The binder covered a mostly helical surface of bacterial di-trans,poly-cis-decaprenylcistransferase, together with neighbouring loops and a small part of a strand. This surface combined aliphatic side chains with polar groups and several lysines and arginines. The binder was a 90-residue minibinder that faced it with a set of β-strands.

Target sequence: MGIIIDGQREWADRNQKSHIDGYFLGMEKLFQWMFDPTNTIKGVTVLDVDKEELLTENYCRNNPEFVVKLNEFIEIQSELLMDNGWNVRILGYLNSIDKRIRKILIDLESLNKAENQKCLQLCVNYSGRNEIIRAMRLLKKRGLSMTMDNFENCLDSSVDIDLILRTGGSSQIKQFLIWQSADSYIQTTKTLWPEVDYKVFDNAVSYYLEQKKKSHNSL

Starting binder sequence: SRDSFSFTEDGDDYEVFFSSKRFGDEVYAYGEAEREDDNGDETWVDFEYIINFSDGSWSDEFEVEETNDPDEADDLADRARDRLRDRLLR

Folding the sequences together gives this model.
């Protein structure tokens, strides 16, 4: 399942809260949904539209308390991720990201275990166009023929996404998993991410399962 | 897989961070190497790196994609390359 998270800044502005408060509330909601015992989803890829500014060197230099809070939050969540059988992968280009944030993300990935059956993929400074270009460069450097299988093995993620949910009222894809989403079903909601409940997730998953059943019968 | 390491050489401080993927006898990496001298001046390179093995020998290619200091980029890349290779092979 792919999630394009949007509406955290708008929610924060409407509620007279900081964008930092909106960010942490959004992350708390994602993890609460992931850790719910009734949740059967084992693979989630997340792009948070509102957060890329917060992870930059410029923002973190001007807001040093944010990096401290993020480190403390990730320390707690990393234990819960491992206890709930979740591995974490970071997708994207970390070069423009604050050095302390880069270390937090690298340390998070270092906790992955082969026995864990669930995976969260976090998009950080992610561009599906850049992923495709990098895969093309790698394929050339490997001297392999230009086939579907050889190209897909050069991607950062070779896992196809079956369902995409975007919150916050936009239908824009934002370069999210361009290659991997070729046959995805797409659901959008006007609901701002901090206001999302289980009904939004249940509706999206139920729609997908119904469409998959119809598609299977026509194959 | 993502990883990082640091070292000091000739009084300068180095940090390398990267993503890597292994394809049997091939290892690919991309990332950034950084150097800070005694004055606090920073040099960095964005790189792509591939290493190939055959019959007890190896070859590699280290490519600088972008830098803030073209005059120092090759020296920074050379100092990082051997340590990156050793990290990737272990």
């Amino acid at each position: 399942m792919g999630i394009i998270i949007d509406g955290q800044r708008e929610w924060a502005d409407r509620n007279q809260k900081s964008h930092i408060d909106g960010y942490f509330l959004g992350m708390e909601k994602l993890f609460q949904w992931m850790f719910d015992p009734t949740n059967t989803i084992k693979g989630v890829t997340v792009l948070d539209v509102d957060k890329e500014e917060l992870l930059t060197e410029n923002y973190c230099r001007n807001n040093p308390e944010f990096v401290v809070k993020l480190n403390e939050f990730i320390e707690i969540q990393s234990e819960l991720l491992m206890d709930n059988g979740w591995n974490v992968r970071i997708l994207g280009y970390l070069n423009s990201i604050d050095k302390r944030i880069r270390k937090i993300l690298i340390d998070l990935e270092s906790l992955n275990k082969a026995e864990n059956q669930k995976c969260l993929q976090l998009c950080v400074n992610y561009s599906g166009r850049n992923e495709i270009i990098r895969a093309m460069r790698l394929l050339k450097k490997r001297g392999l023929s230009m086939t579907m299988d050889n190209f897909e093995n050069c991607l950062d993620s070779s896992v196809d996404i079956d369902l995409i949910l975007r919150t916050g009222g936009s239908s824009q894809i934002k370069q999210f998993l361009i290659w991997q989403s070729a046959d995805s079903y797409i659901q959008t909601t006007k609901t701002l991410w901090p206001e999302v409940d289980y009904k939004v997730f249940d509706n999206a998953v139920s729609y997908y399962l119904e469409q998959k059943k119809k598609s299977h019968n026509s194959l | 897989s993502r990883d990082s390491f640091s070292f000091t050489e000739d009084g300068d401080d180095y940090e390398v961070f990267f993503s890597s993927k292994r394809f049997g006898d091939e290892v690919y990496a991309y990332g950034e190497a950084e150097r800070e001298d005694d004055n606090g001046d920073e040099t960095w390179v964005d790189f792509e790196y591939i290493i190939n093995f055959s019959d007890g020998s190896w070859s590699d290619e280290f490519e600088v994609e972008e830098t803030n200091d073209p005059d120092e980029a090759d020296d920074l890349a050379d100092r990082a390359r051997d340590r990156l290779r050793d990290r990737l092979l272990r």

All structures and effects on binding described here were estimates from a structure prediction model, and none was measured. In each round, replacements were made in the best binder so far, called the parent sequence, and the variant was compared with that parent.

In round 1, for Asp41→Asn, predicted binding to the target was steady. Position 41 lay in the binder's fourth strand, where neither the acid nor the amide kept any lasting contact with the target. The starting design remained the parent.

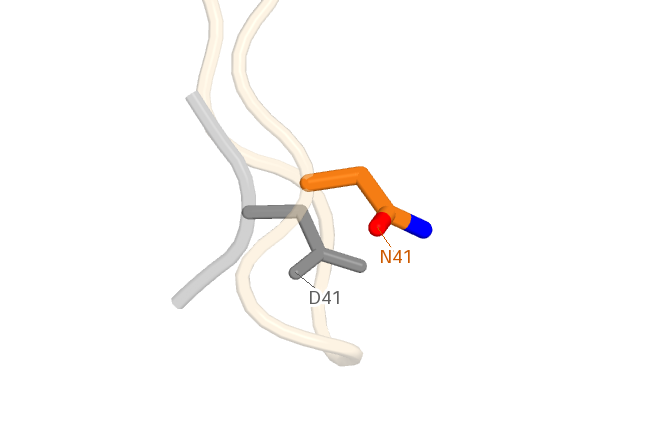
Asp41→Asn, with no target residue near enough to draw; close-ups show the old side chain in gray, the new one in orange and target residues in blue. Dashes in these pictures mark polar contacts in a single prediction; the discussion ignores those that don't recur across predictions.

In round 2, with Lys21→Met in place, the target was predicted to be engaged far worse than by the parent sequence. From the second strand, Lys21 had donated hydrogen bonds to the backbone of target Asn153 and Leu155, which a methionine side chain cannot do. The variant could not be placed reliably, suggesting that this particular parent depended on those bonds, and it was discarded.

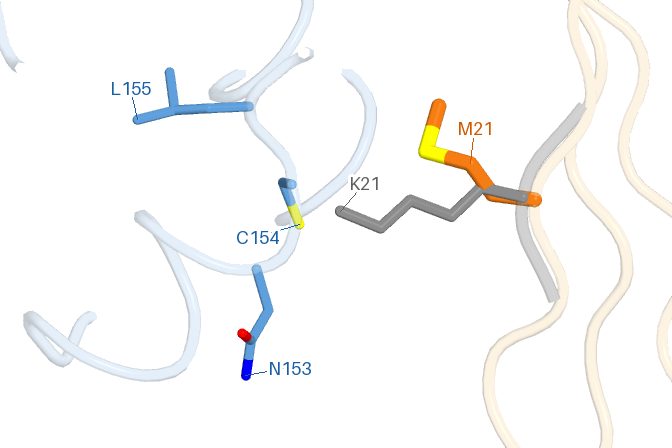
Lys21→Met beside target Asn153, Cys154 and Leu155.

Round 3 examined Tyr30→Glu with Gly31→Leu, and the prediction was reduced binding. In the third strand, Tyr30 had rested against target Tyr93 and Arg134, while Gly31 only grazed target Asn95. No dependable binding geometry emerged for the variant. Either the lost ring or the added bulk next to it could have been responsible, and neither replacement was kept.

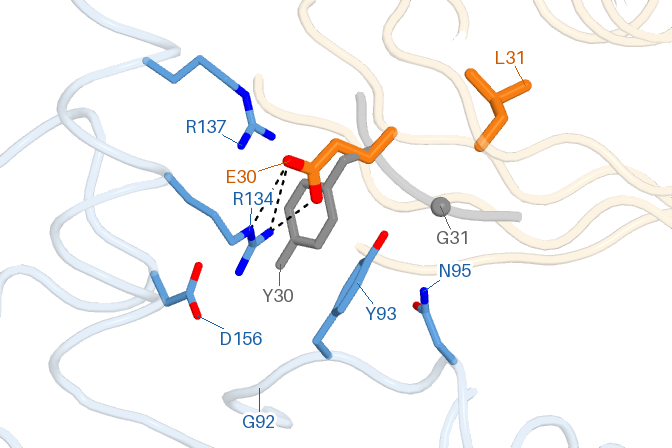
Tyr30→Glu and Gly31→Leu among target residues including Tyr93, Asn95 and Arg134.

In round 4, for Glu65→Asp, computed binding was essentially unchanged. Glu65, in the fifth strand, had just reached target Arg137, and the shorter aspartate made no regular contact. So marginal an interaction apparently cost little to lose, and the parent stood.

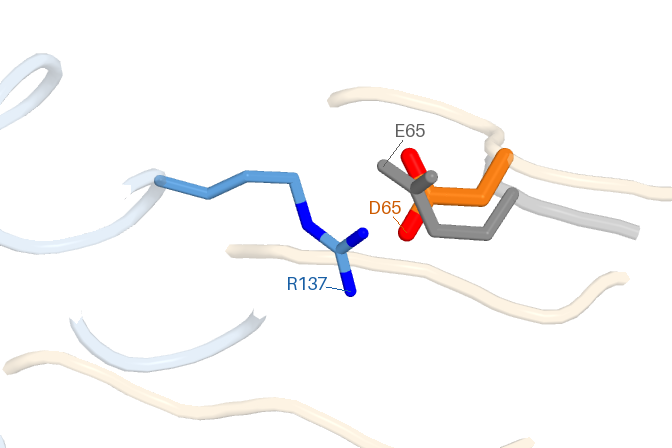
Glu65→Asp near target Arg137.

With Phe23→Gln in place in round 5, modelled engagement was far poorer than the parent's. From a binder loop, Phe23 had lain against target Leu138, Arg142 and Asn153. A phenyl ring can cover both a leucine and the hydrocarbon stem of an arginine, which a polar amide probably did less well. The variant's position was uncertain, and it was set aside.

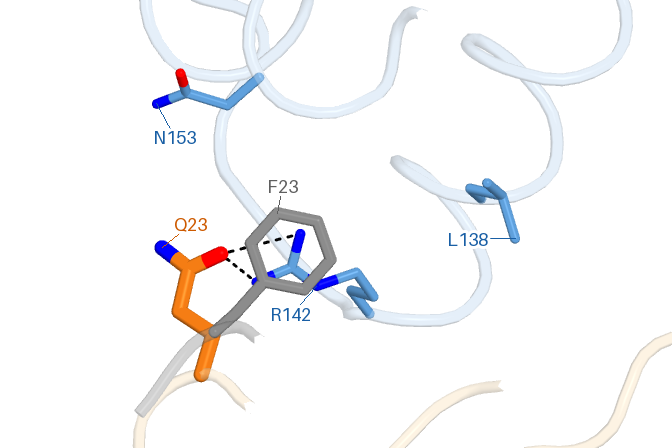
Phe23→Gln with target Leu138, Arg142 and Asn153.

Round 6 tested Phe23→Pro, which was predicted to reduce binding sharply. Although proline is largely nonpolar, its small ring was unlikely to reach across target Leu138 and Arg142, and its constrained backbone may have reshaped the loop. No convincing complex was obtained, and Phe23 stayed.

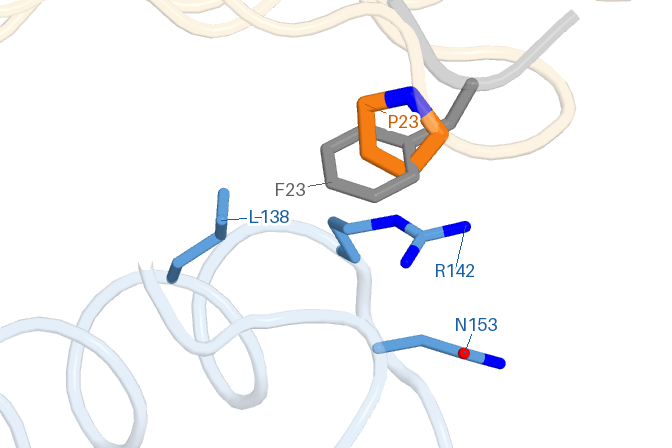
Phe23→Pro, laid onto the earlier design's pose, with target Leu138, Arg142 and Asn153.

In round 7, for Phe23→Ser with Ile50→Met, predicted binding was much lower. Serine offered little to replace the ring's packing, while Ile50, in the fourth strand, had only brushed target Leu138, Lys141 and Arg142. The variant lacked a well-defined placement and was dropped. The preceding rounds pointed to the loss of Phe23, though an effect of Met50 could not be excluded.

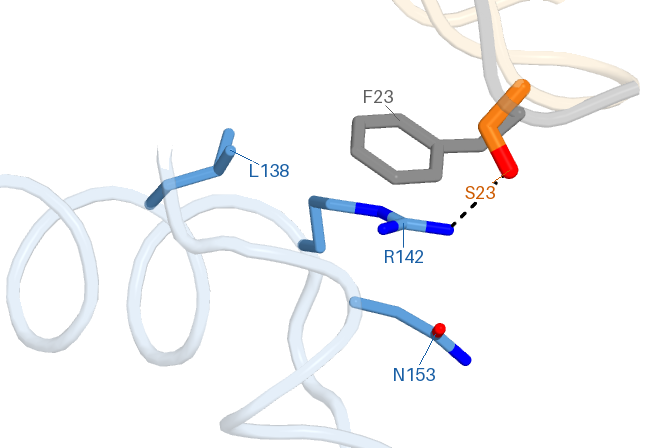
Phe23→Ser with target Leu138, Arg142 and Asn153.

With Glu26→Lys in place in round 8, the target was expected to be held far more weakly than by the parent. Glu26, in the third strand, had formed a salt bridge with target Arg142 and lain against it. Lysine put a positive charge beside that arginine and near target Lys141, so repulsion was a plausible reason that no reliable complex emerged. The replacement was rejected.

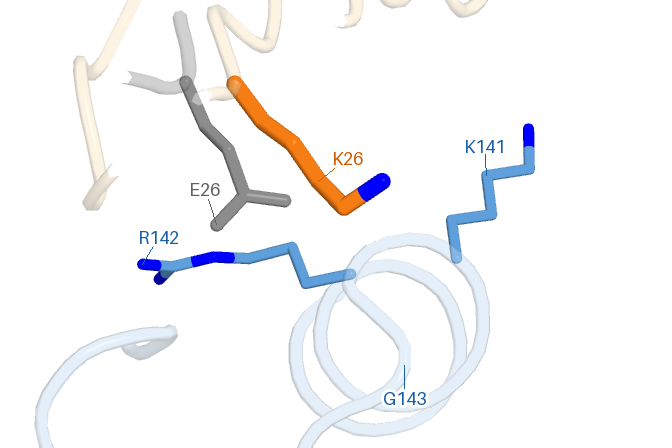
Glu26→Lys near target Lys141, Arg142 and Gly143.

Round 9 combined Phe23→Glu with Tyr30→Leu, and the prediction was weaker binding. The pair removed one ring from target Leu138 and Arg142 and another from target Tyr93 and Arg134, leaving the binder's placement in doubt. The contacts did not explain why the penalty was milder than for replacing Phe23 alone. The parent was retained.

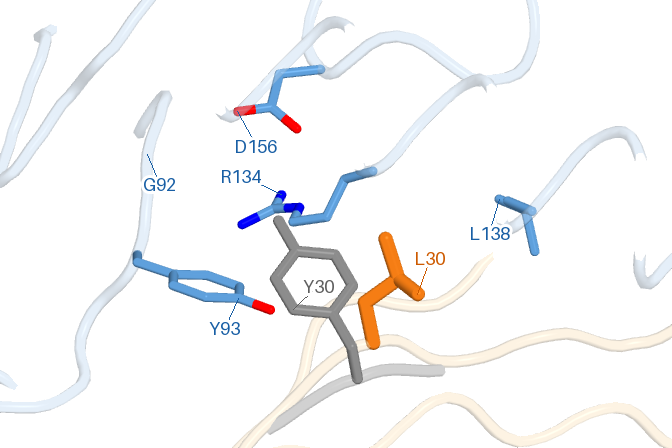
Tyr30→Leu among target residues including Tyr93, Arg134 and Asp156.

In round 10, for Arg2→Leu, predicted binding was much higher. In the first strand, Arg2 had formed a salt bridge with target Glu109 and hydrogen bonds to the backbone of target Ile90 and Gly92. Leucine gave these up but kept the packing against target Ile90, Leu94 and Glu109, extended it to Leu105 and Ile106, and used its own backbone to hydrogen-bond to Glu109.

This largely aliphatic patch probably suited a nonpolar side chain better than a charged one, which is costly to remove from water. Elsewhere, binder Tyr28 gained packing against target Arg134, and binder Tyr30 gained a hydrogen bond to the backbone of target Gly92. The Leu2 variant became the parent sequence.

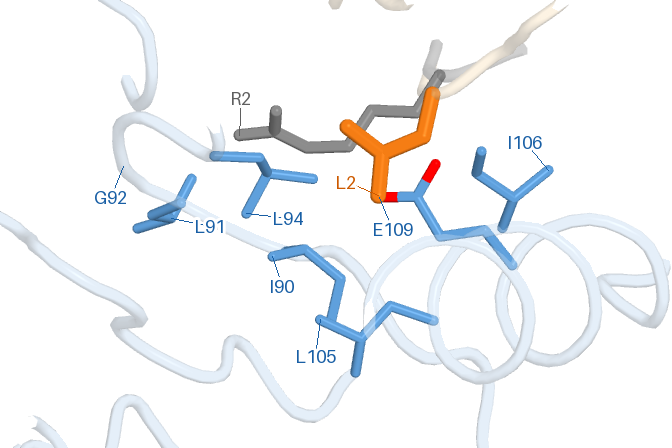
Arg2→Leu among target residues including Ile90, Leu94, Leu105, Ile106 and Glu109.

With Phe17→Asp and Phe23→Ser in place in round 11, computed engagement was far worse than for the new parent. Phe17, in the second strand, had covered target Leu94, Asn95 and Arg102. Small polar groups thus replaced rings at separate parts of the interface, and the variant could not be positioned with confidence. It was discarded, and the share of the loss due to Asp17 remained unknown.

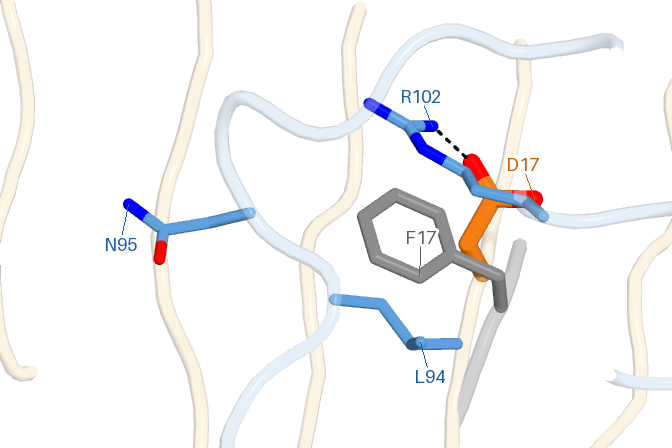
Phe17→Asp with target Leu94, Asn95 and Arg102.

Round 12 tried Leu2→Ile, which had no appreciable predicted effect on binding. Isoleucine met the same target residues, Ile90, Leu94, Leu105, Ile106 and Glu109, and preserved the backbone hydrogen bond. The patch seemed to accept either branching pattern, and Leu2 was kept.

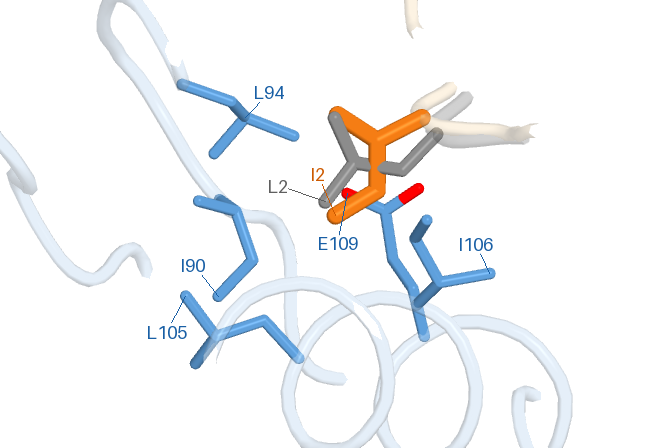
Leu2→Ile with target Ile90, Leu94, Leu105, Ile106 and Glu109.

In round 13, for Lys21→Met with Glu32→Arg, predicted binding was higher. Met21 exchanged the lysine's hydrogen bonds to the target backbone for packing against target Asp156. In the third strand, Arg32 lay against target Asn95, as the glutamate had, and added a hydrogen bond to its backbone. Meanwhile, binder Glu15 lost a salt bridge to target Lys99, and binder Tyr30 lost its bond to target Gly92.

Met21 alone had fared badly in round 2, but here it was accompanied by both Leu2 and Arg32. Their contacts may have made the lysine dispensable, although neither new replacement could be credited separately. Both were carried into the parent sequence.

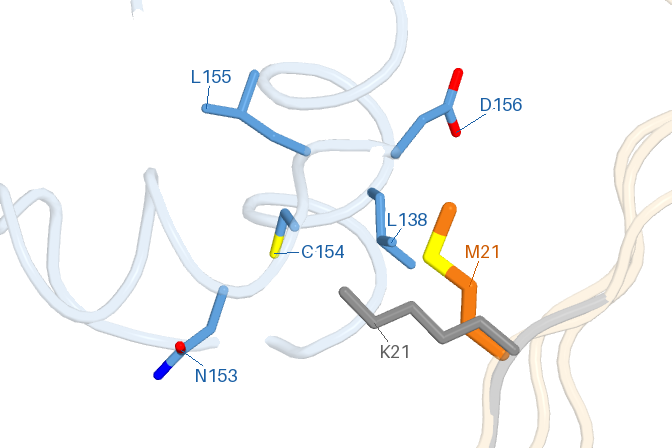
Lys21→Met with target Leu138, Asn153, Cys154, Leu155 and Asp156.

With Tyr28→Trp and Arg32→Phe in place in round 14, the target was predicted to be engaged far worse than by the parent. Tyr28, in the third strand, had fitted against target Arg134 and Leu138, where a larger indole may have been crowded. Phenylalanine also could not reproduce the hydrogen bond from Arg32 to target Asn95. The variant gave no trustworthy geometry to distinguish these explanations, and both replacements were dropped.

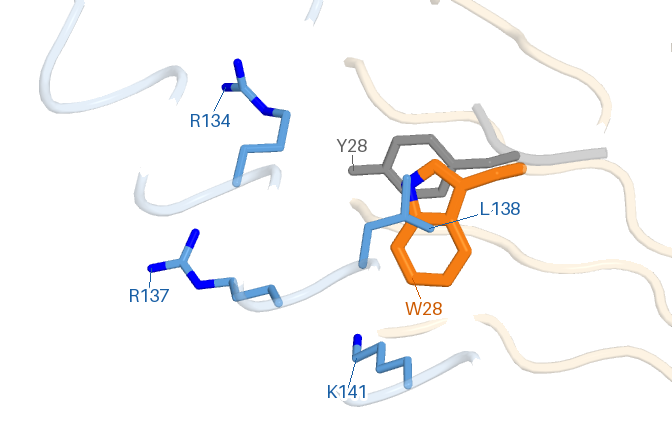
Tyr28→Trp with target Arg134, Arg137, Leu138 and Lys141.

Round 15 examined Ser1→Met, and the prediction was little change in binding. At the binder's amino terminus, either residue merely skimmed target Glu109, so the longer side chain apparently found nothing more to cover. Ser1 remained.

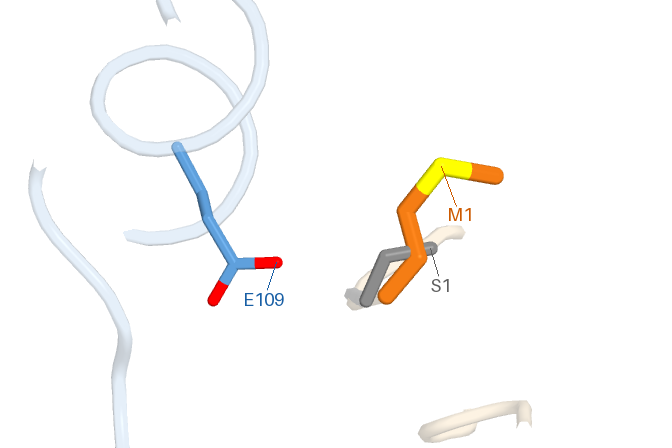
Ser1→Met near target Glu109.

In round 16, for Asp60→Ala, modelled binding held steady. This fifth-strand position had no persistent contact with the target before or after its charge was removed, and the parent was unchanged.

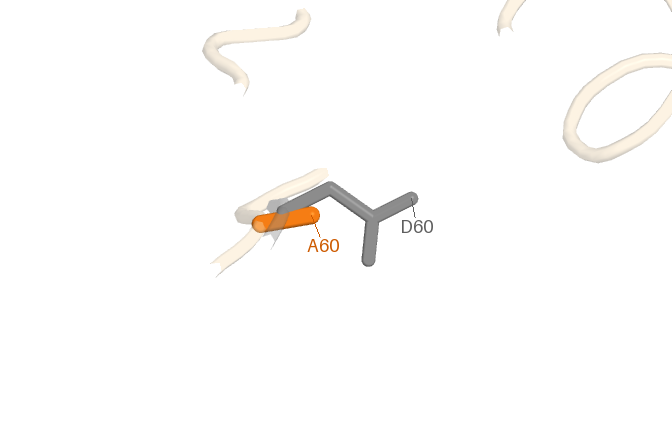
Asp60→Ala, with no target residue close enough to be shown.

With Glu26→Gln in place in round 17, the target was predicted to be engaged better than by the parent sequence. The salt bridge to target Arg142 disappeared, but glutamine lay against that arginine and hydrogen-bonded to both its side chain and its backbone. Binder Ile50 also came to rest on Arg142, and binder Glu65 gained packing and a salt bridge with target Arg137.

An amide can both donate and accept hydrogen bonds, which may have let it fit this site more fully than a carboxylate, without the positive charge that lysine had brought in round 8. Gln26 was kept.

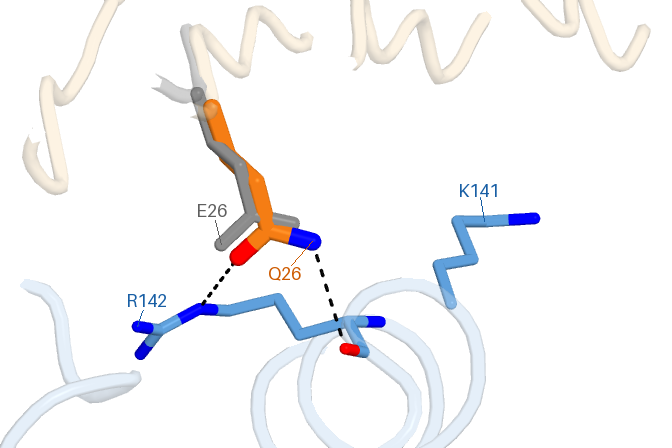
Glu26→Gln with target Lys141 and Arg142.

The best design overall carried Arg2→Leu, Lys21→Met, Glu26→Gln and Glu32→Arg. Its predicted binding was far better than that of the starting design, and its interface was modelled with confidence.

Final binder sequence: SLDSFSFTEDGDDYEVFFSSMRFGDQVYAYGRAEREDDNGDETWVDFEYIINFSDGSWSDEFEVEETNDPDEADDLADRARDRLRDRLLR

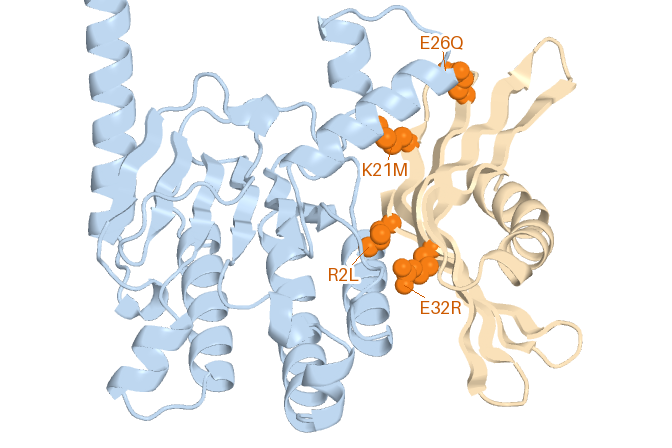
The final complex, with the target in pale blue, the binder in pale orange and the side chains that differ from the start as orange spheres.

Taken together, the predictions favored a branched aliphatic residue, leucine or isoleucine, at binder position 2, facing target Ile90, Leu94, Leu105 and Ile106. They also favored phenylalanine at position 23, over target Leu138 and Arg142. Further rings spanned the space between, with binder Phe17 on target Leu94, binder Tyr28 on target Leu138 and binder Tyr30 on target Tyr93. Keeping these appeared prudent, although each had been replaced only alongside another change.

Opposite target Arg142, the predictions preferred a neutral amide at position 26 to an acid. They supported Met21, which finally lay against target Cys154, only in the company of Leu2 and Arg32. Acidic binder residues complemented the remaining basic surface in the final model: Glu15 and Glu34 paired with target Arg102, Glu34 also with target Lys99, Glu48 and Glu65 with target Arg137, and Glu63 with target Lys141. The changes tried at peripheral positions 1, 41, 60 and 65 offered nothing. What the predictions most clearly disfavored was a polar residue or proline at position 23, lysine at position 26, and methionine at position 21 in an otherwise unchanged starting binder.